# Shaping an antibody against a Nif11 domain-containing protein

The target is a Nif11 domain-containing protein from Synechococcales: MGKKCTKYEKEKRILQFVQMLSKGAVNSELIRYAADEWGIGKRQAEDYLAEARQVVIDDVNHDRKVVVAEMVHMMKAVMKEGFRTGQLNSVIGAANTLSRVAKL

The starting antibody Fv, with its heavy and light chains each numbered sequentially: VH: EVQLQQSGPELVRPGASMKISCKASGYRFRYHFMNWVKQSHGKNLEWIGLISPLRGITSYNQKFKGKATLTVDKSSSTAYMELLSLTSEDSAVYYCARYLVIPGNDTMFDYWGQGTTLTVSS VL: QAVVTQESALTTSPGETVTLTCRSSTGAITEGTDVNWVQEKPDHLFTGLIGGTSSRVPGVPARFSGSLIGDKAALTITGAQTEDEAIYFCALWIDDLWVFGGGTKLTVL

This is the structural model for those sequences.
């Protein structure tokens, strides 16, 4: 099959696929690249591709979580100030926003 | 712009441990290996090892196994090297260096930190 | 462990072409060998020049080129400039280890 590789070599291969995916490479290009450069077959290349796509997905999901966390902090601040000043419409609006962000 | 900012110079006693930091900016920290290099006597370079921030995969020069430990903090985009049981032979300038993985499974060292001078004396 | 050997010092003049070499004790350096070249200027200023034997780091002047000559790796500076005065290291990936050469001090007079 292909050459046996170390954990380091595997990580290099995954990162190469991540870079190629970020530039719009399609599956057939990635599989061909893996055959040409690493001497591995379609099945093993597809395994690396799945790992690379998961890296990209995790990266996107992390960015979304940061945005959500900032929204939660902002809405809590609005609610605290609304209670302090008696602006109950603002409190209810922030609570509705938190419910949507949390999918309640 | 890519920058690697290392922690400042250290004066430590023999037998102590110390940790050097390398804060990365200007690129996606998770996607690039970080290397550590020792420069002795102002000229000789020795590779210590590398770490991938993505999954914490490390590879060490066998000479530095037990001496150096490489870690990362992805939330702060910072790589760390801890040096243990320091002796005068550990006195050197230490660098972090990023490299890119390029086509053909080759690499390209492109950016280096400014260096951290470690002095081990009584 | 492999030993990587470079010229200890070379002298050139502005406008001249100079070639620095890098040899491995383990055998010929081939296209399959990952070769990097790094420049050190005063006050520990390191910058990458070449990776993958011949691929220039973005932003590095075109006068710097990497190649293989016989069984050695080579860094060629075509039309050397006074600011090219520096120490130049090669690094080879051999047996799961980056091995640095001793460095070549290039003087431009």
């Amino acid at each position: 099959m292909g050459k046996k590789c170390t954990k380091y070599e595997k990580e290099k291969r995954i990162l190469q696929f991540v870079q190629m995916l970020s530039k719009g490479a399609v599956n057939s290009e990635l599989i061909r690249y893996a055959a040409d450069e690493w001497g591995i077959g379609k099945r093993q290349a597809e395994d690396y591709l799945a790992e690379a796509r998961q890296v990209v997905i995790d990266d996107v999901n992390h960015d979304r979580k940061v945005v959500v966390a900032e929204m939660v902090h902002m809405m809590k601040a609005v609610m605290k100030e609304g209670f302090r000043t008696g602006q109950l419409n603002s409190v209810i609006g922030a609570a509705n926003t938190l419910s949507r962000v949390a999918k309640l | 712009e890519v920058q690697l900012q290392q922690s400042g110079p250290e004066l430590v006693r023999p037998g102590a441990s110390m940790k050097i930091s390398c804060k990365a900016s200007g690129y996606r920290f998770r996607y690039h290996f970080m290397n550590w290099v020792k420069q002795s006597h102002g000229k000789n370079l020795e590779w210590i090892g590398l770490i991938s921030p993505l999954r914490g995969i490390t590879s060490y020069n066998q000479k530095f196994k037990g001496k150096a430990t490489l870690t990362v903090d992805k939330s702060s985009s910072t790589a760390y090297m801890e040096l243990l049981s320091l002796t005068s032979e550990d006195s050197a300038v230490y660098y972090c260096a990023r490299y890119l993985v390029i086509p053909g499974n080759d690499t390209m060292f492109d950016y280096w930190g400014q260096g951290t001078t470690l002095t081990v004396s009584s | 462990q492999a030993v990587v050997t470079q010229e200890s010092a070379l002298t050139t003049s502005p406008g001249e072409t100079v070639t620095l070499t890098c040899r491995s004790s383990t055998g010929a350096i081939t296209e399959g060998t990952d070769v990097n070249w790094v420049q050190e200027k005063p006050d520990h200023l390191f910058t990458g020049l070449i990776g993958g034997t011949s691929s220039r780091v973005p932003g590095v002047p075109a006068r710097f080129s990497g190649s293989l000559i016989g069984d050695k790796a080579a860094l060629t500076i075509t039309g050397a400039q006074t600011e090219d005065e520096a120490i130049y290291f090669c690094a080879l990936w051999i047996d799961d280890l980056w091995v640095f050469g001793g460095g070549t001090k290039l003087t431009v007079l």

Every structure and outcome here comes from computation, not measurement.

## 1. Heavy R30K + V101L

How does predicted affinity change with heavy R30K + V101L? It rises, and this candidate becomes the incumbent.

In CDR-H1, heavy Lys30 keeps the salt bridge that arginine made with target Asp59. In CDR-H3, heavy Leu101 still rests against target Lys12 and Gln16, and now reaches Leu15 too. Heavy Leu54 loses touch with target Glu11. The added hydrophobic contact at Leu15 is a plausible source of the gain, though the two changes arrive together and neither can claim it alone.

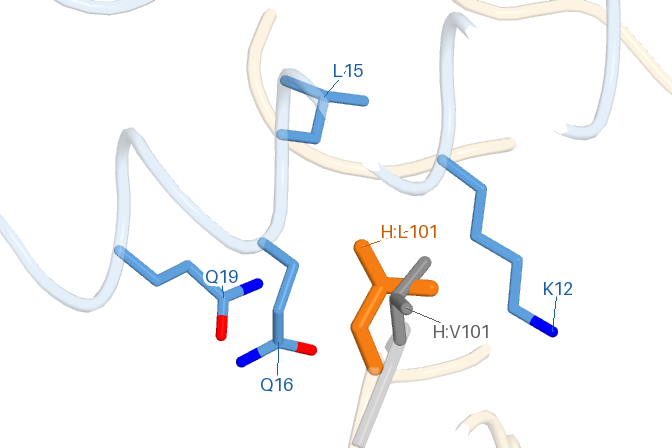
Heavy V101L beside target Lys12, Leu15, Gln16 and Gln19, with the old side chain in gray, the new one in orange and target residues in blue. Each close-up shows one of several predicted models, with close polar atoms joined by dashes; a bond that most other predictions lack is treated as absent in the text.

## 2. Heavy Y99L + L101V

What does heavy Y99L + L101V do to the modelled interaction? It leaves it about the same, so the incumbent stays.

Heavy Tyr99 lies against target Tyr8 and hydrogen-bonds to it, while leucine, with no ring or hydroxyl, only grazes it. Heavy Val101 holds on to target Lys12, Leu15 and Gln16 and adds a backbone hydrogen bond to Gln19. Elsewhere, heavy Leu54 regains target Glu11 and heavy Gly104 loses its bond to Glu37. Gains and losses may roughly cancel.

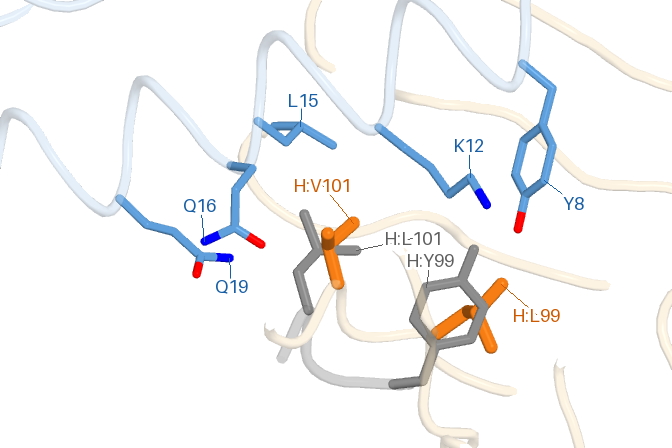
Heavy Y99L + L101V with target Tyr8, Lys12, Leu15, Gln16 and Gln19.

## 3. Heavy I57R + G104H

What does heavy I57R + G104H do to predicted affinity? It lowers it sharply.

Heavy Ile57, in CDR-H2, fits against target Lys7 and Glu11. Arginine forms a salt bridge with Glu11 but brings a positive charge close to Lys7, and heavy Arg55 no longer sits snugly against Glu11. Heavy His104 keeps glycine's backbone bond to target Glu37, adding another hydrogen bond and closer contact. Repulsion at Lys7, or a CDR-H3 loop that needs glycine's flexibility, could outweigh the new bonds.

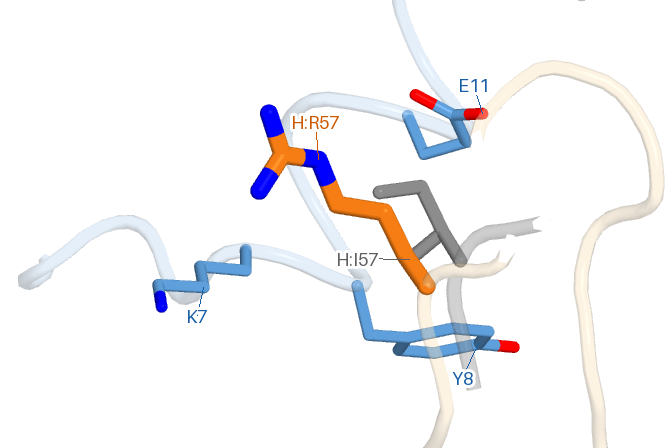
Heavy I57R with target Lys7, Tyr8 and Glu11.

## 4. Heavy R55N + G104D

Is heavy R55N + G104D neutral for binding? No, it is predicted to be detrimental.

Heavy Arg55 forms salt bridges with target Glu11 and Glu51. The shorter, uncharged asparagine hydrogen-bonds to Glu11 but gives up both charge pairs. Heavy Asp104 preserves the backbone bond to target Glu37 while placing one carboxylate near another. Both changes seem a poorer match for these acidic surfaces, and either could be responsible.

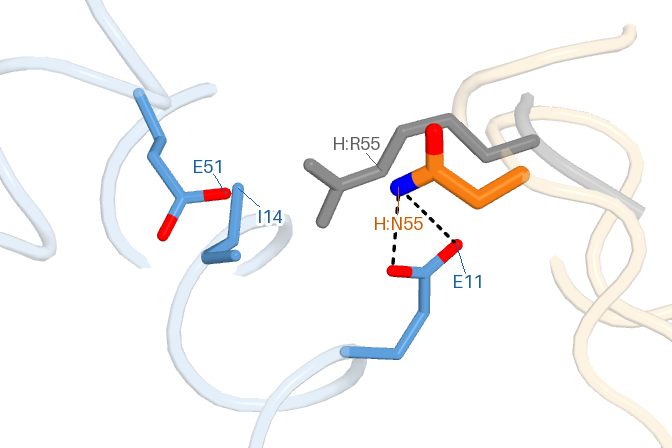
Heavy R55N with target Glu11, Ile14 and Glu51.

## 5. Heavy Y31L + P103L

How does heavy Y31L + P103L affect recognition of the target? Predicted recognition improves, and this candidate takes over as the incumbent, retaining heavy Lys30 and Leu101.

Heavy Leu31 keeps tyrosine's contact with target Val18 but drops its hydrogen bond to Asp59. Heavy Pro103 only brushes target Tyr33, whereas leucine settles against both Tyr33 and Met20. Heavy Leu54 and Arg55 gain contacts with target Glu11, heavy Ser59 meets Tyr8, and heavy Gly104 lets go of Glu37. Covering the hydrophobic Met20 and Tyr33 patch is an appealing explanation, although neither change is tested alone.

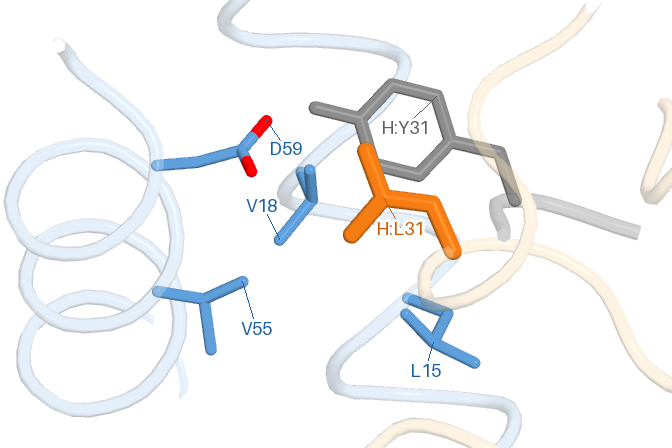
Heavy Y31L with target Leu15, Val18, Val55 and Asp59.

## 6. Heavy S52G + N105P

If heavy S52G + N105P were the only difference from the incumbent, would binding stay the same? No, it is predicted to decrease.

Heavy Ser52 touches and hydrogen-bonds to target Glu11, and glycine makes no lasting contact. Heavy Pro105 keeps asparagine's backbone bond to target Lys12, while heavy Ile102 and Gly104 gain backbone bonds to Gln16. Heavy Lys30, Arg55 and Ser59 each lose a contact. Proline restricts the backbone, so it may be reshaping CDR-H3 at a cost to the wider fit.

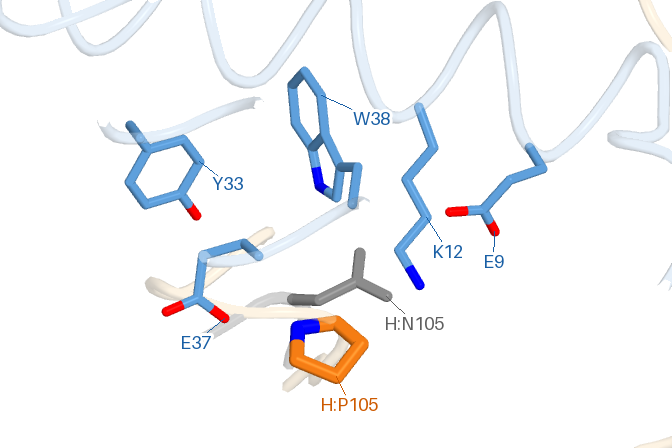
Heavy N105P with target Glu9, Lys12, Tyr33, Glu37 and Trp38.

## 7. Heavy L50F + light D96M

What change in predicted affinity follows heavy L50F + light D96M? It falls steeply.

Heavy Phe50 lies against target Tyr8, as leucine did. In CDR-L3, light Asp96 has only a glancing contact with target Lys3, and methionine reaches Tyr8 instead. These contacts do not explain the drop. Tyr8 is already surrounded by heavy Phe33, Ser59 and Tyr99 and light Trp93, so extra bulk may crowd it. Losing a negative charge near Lys3 could also matter.

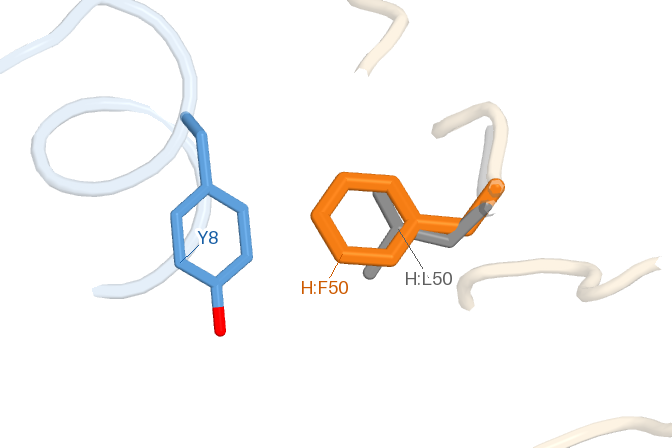
Heavy L50F with target Tyr8.

## 8. Heavy L50M + I57V

How does heavy L50M + I57V alter the interaction? The modelled interaction is diminished.

Both CDR-H2 positions keep their partners: heavy Met50 meets target Tyr8, and heavy Val57 meets Lys7 and Glu11. The contacts therefore offer no clear cause. Methionine is longer and more flexible than leucine, and valine is one carbon smaller than isoleucine, so the same surfaces may simply fit less closely.

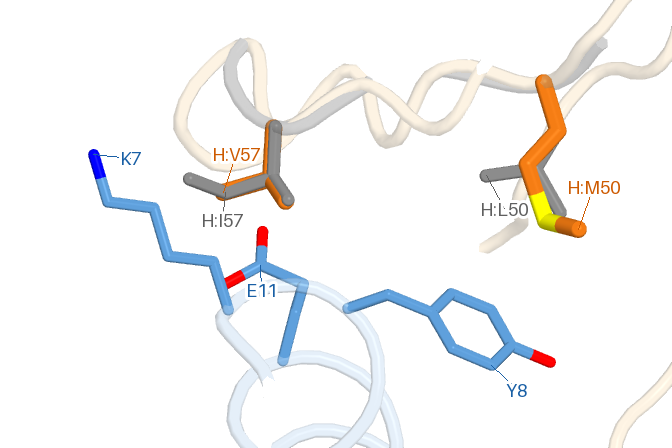
Heavy L50M + I57V with target Lys7, Tyr8 and Glu11.

## 9. Heavy L101D + N105D

What is heavy L101D + N105D expected to do to affinity? Lower it by a wide margin.

Heavy Leu101 covers target Lys12, Leu15 and Gln16, and its backbone bonds to Gln19. Aspartate keeps only a faint touch on Gln19. Heavy Asp105 loses the backbone bond to target Lys12, and heavy Leu103 slips off Tyr33. Despite the nearby lysine, neither aspartate forms a salt bridge. Carboxylates are costly to pull out of water, and this face of the helix appears to prefer nonpolar cover.

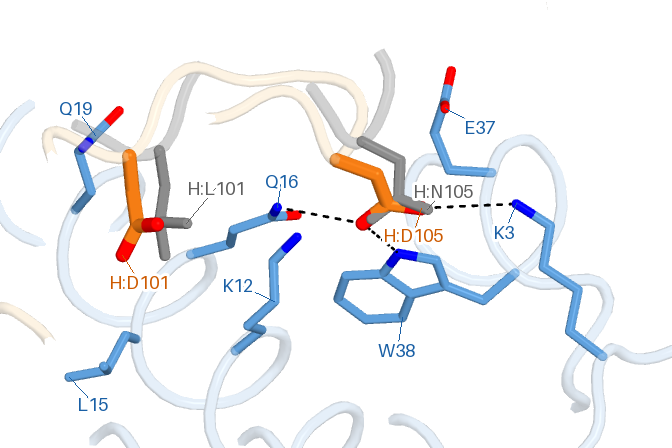
Heavy L101D + N105D with target Lys3, Lys12, Leu15, Gln16, Gln19, Glu37 and Trp38.

## 10. Heavy L101V + N105P

Is heavy L101V + N105P a neutral pair of changes? No, the prediction is strongly detrimental.

Heavy Val101 keeps target Lys12, Gln16 and Gln19 but falls short of Leu15. Heavy Pro105 again retains the backbone bond to target Lys12, with new loop bonds to Gln16, and heavy Ser59 again leaves Tyr8. Valine was tolerated in candidate 2, where it still reached Leu15. Losing that contact in a loop stiffened by proline may be what makes this combination costly.

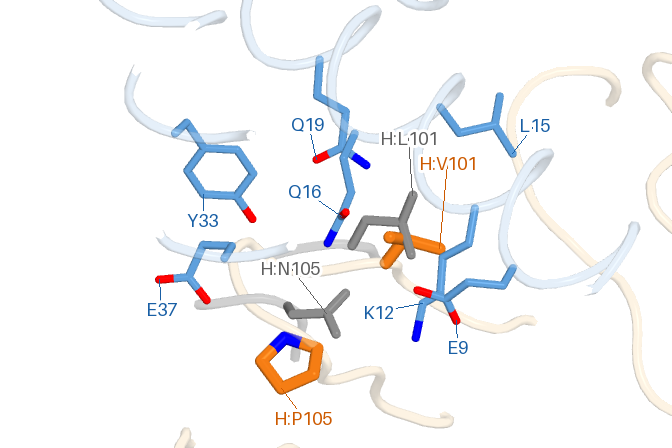
Heavy L101V + N105P with target Glu9, Lys12, Leu15, Gln16, Gln19, Tyr33 and Glu37.

## 11. Heavy L50Y + L54F

How well does the antibody recognise the target with heavy L50Y + L54F? Predicted recognition suffers badly.

In the incumbent, heavy Leu50 rests on target Tyr8, and heavy Leu54 against Glu11 and Val55. The candidate has no reliably modelled placement, so its contacts cannot be read. Two aromatic rings may be more than CDR-H2 can accommodate. All three replacements for Leu50 appear in poorer candidates, though always alongside another change.

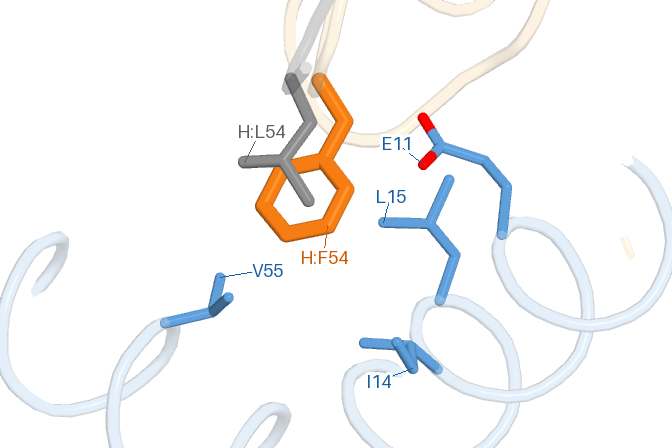
Heavy L54F with target Glu11, Ile14, Leu15 and Val55.

## 12. Heavy T107W + light D96W

Would binding hold with heavy T107W + light D96W as the only difference? No, it is predicted to decrease greatly.

Heavy Thr107 just skims target Lys12, while tryptophan presses against it. Light Trp96 trades aspartate's slight contact with target Lys3 for contacts with Thr6 and Tyr8. Meanwhile, heavy Tyr99 loses its hydrogen bond to target Tyr8, and heavy Leu103 loses Tyr33. The large rings seem to win their contacts by disturbing established ones.

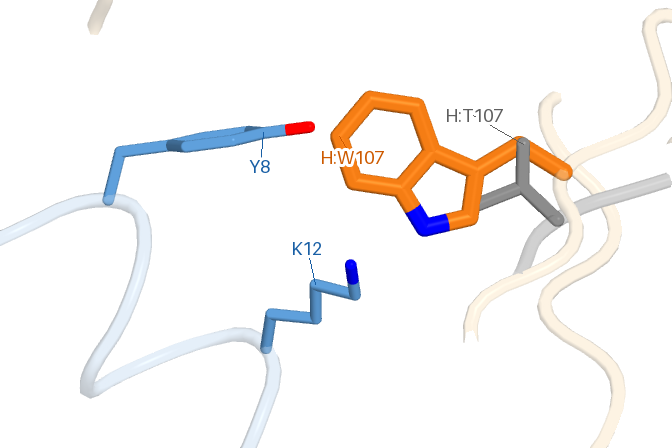
Heavy T107W with target Tyr8 and Lys12.

## 13. Heavy S59L + light D96F

Where does predicted affinity go with heavy S59L + light D96F? It falls a long way.

The small heavy Ser59 sits against target Tyr8, and light Asp96 lies at the edge of Lys3. With the larger residues, the modelled complex is too uncertain to assign contacts. Crowding near Tyr8 is again a possibility. Every hydrophobic replacement for light Asp96 has accompanied a large loss, so its size or charge may matter more than its faint contact suggests.

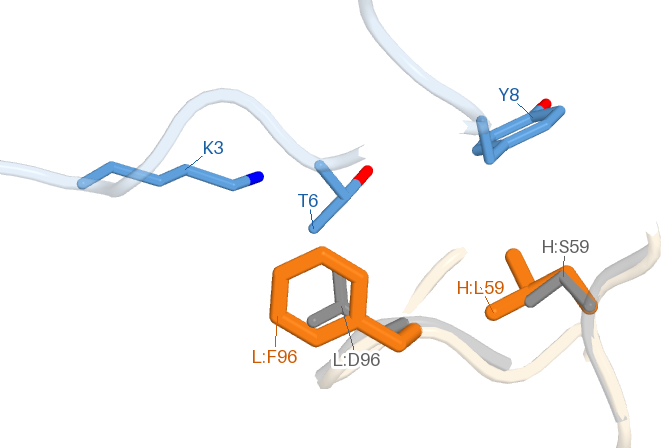
Heavy S59L + light D96F laid onto the incumbent's pose, with target Lys3, Thr6 and Tyr8.

## 14. Heavy R28K + I57V

How does heavy R28K + I57V bear on the interaction? The modelled interaction is essentially unaltered, and the incumbent remains.

In CDR-H1, heavy Lys28 keeps arginine's salt bridge to target Asp59 and adds one to Asp63, while heavy Lys30 loses Asp59. The charge pairs appear to be redistributed with little net effect. Heavy Val57 retains target Lys7 and Glu11. Its tolerance here points toward L50M as the likelier problem in candidate 8, without proving it.

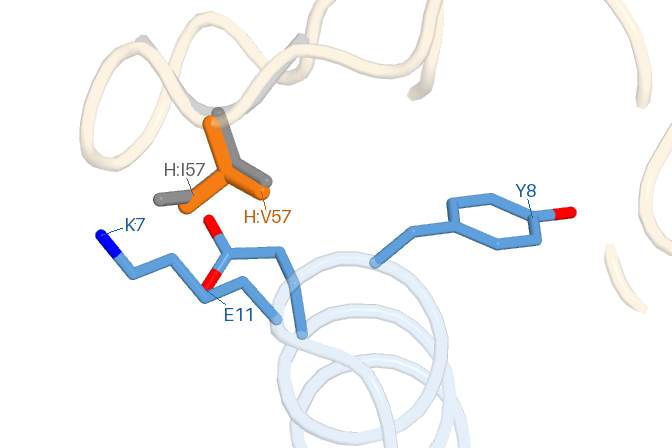
Heavy I57V with target Lys7, Tyr8 and Glu11.

## 15. Heavy S52G + light E31G

What does heavy S52G + light E31G do to predicted affinity? It leaves it roughly unchanged, so neither change is carried forward.

Heavy Gly52 gives up serine's hydrogen bond to target Glu11, and heavy Leu54 and Arg55 each lose a contact there. Light position 31, in CDR-L1, has no consistent target contact as either glutamate or glycine. The serine bond looks dispensable, perhaps because Arg55 keeps its salt bridge. That shifts suspicion for candidate 6 toward N105P.

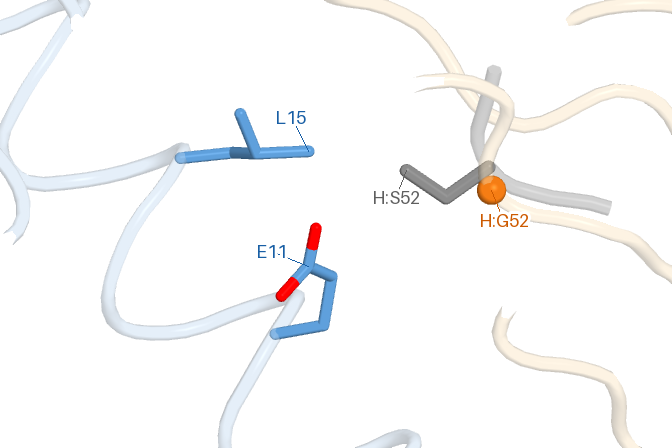
Heavy S52G with target Glu11 and Leu15.

## What this target wants

The best design overall is candidate 5, carrying heavy R30K + Y31L + V101L + P103L: VH: EVQLQQSGPELVRPGASMKISCKASGYRFKLHFMNWVKQSHGKNLEWIGLISPLRGITSYNQKFKGKATLTVDKSSSTAYMELLSLTSEDSAVYYCARYLLILGNDTMFDYWGQGTTLTVSS VL: QAVVTQESALTTSPGETVTLTCRSSTGAITEGTDVNWVQEKPDHLFTGLIGGTSSRVPGVPARFSGSLIGDKAALTITGAQTEDEAIYFCALWIDDLWVFGGGTKLTVL

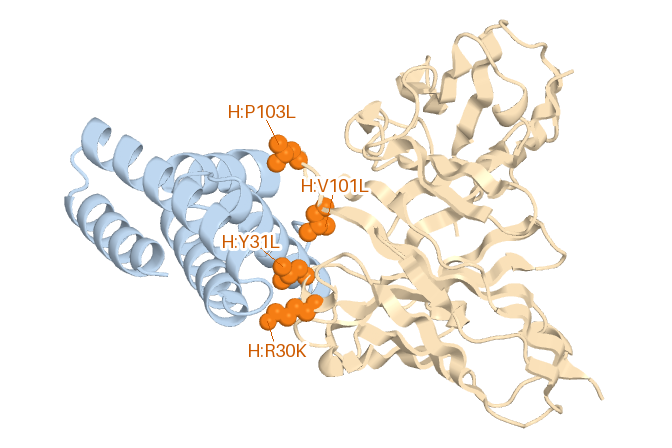
The whole final complex, with the target in pale blue, the antibody in pale orange and the side chains that differ from the start as orange spheres.

This design is predicted to bind far better than the start, with moderate confidence in its interface. The heavy chain does most of the work, largely along the target helix running from Lys7 to Met20.

The predictions favor medium-sized hydrophobic side chains: heavy Leu101 over target Lys12, Leu15 and Gln16, heavy Leu103 over Met20 and Tyr33, heavy Leu31 against Val18, and heavy Leu54 against Val55. Heavy position 57 takes isoleucine, and apparently valine. Around target Tyr8, they favor keeping heavy Phe33, Leu50 and Ser59 and light Trp93, with some latitude at heavy Tyr99.

Positive charge suits the acidic patches, with arginine or lysine at heavy 28 and 30 facing target Asp59, and heavy Arg55 pairing with Glu11 and Glu51. Heavy Gly104 and Asn105, which bond through the backbone to target Tyr33 and Lys12, are best retained.

The predictions disfavor added bulk around target Tyr8, hydrophobic replacements for light Asp96, positive charge beside target Lys7, aspartates at heavy 101, 104 and 105, and proline at heavy 105. Since every candidate pairs two changes, these preferences are inferences about each position.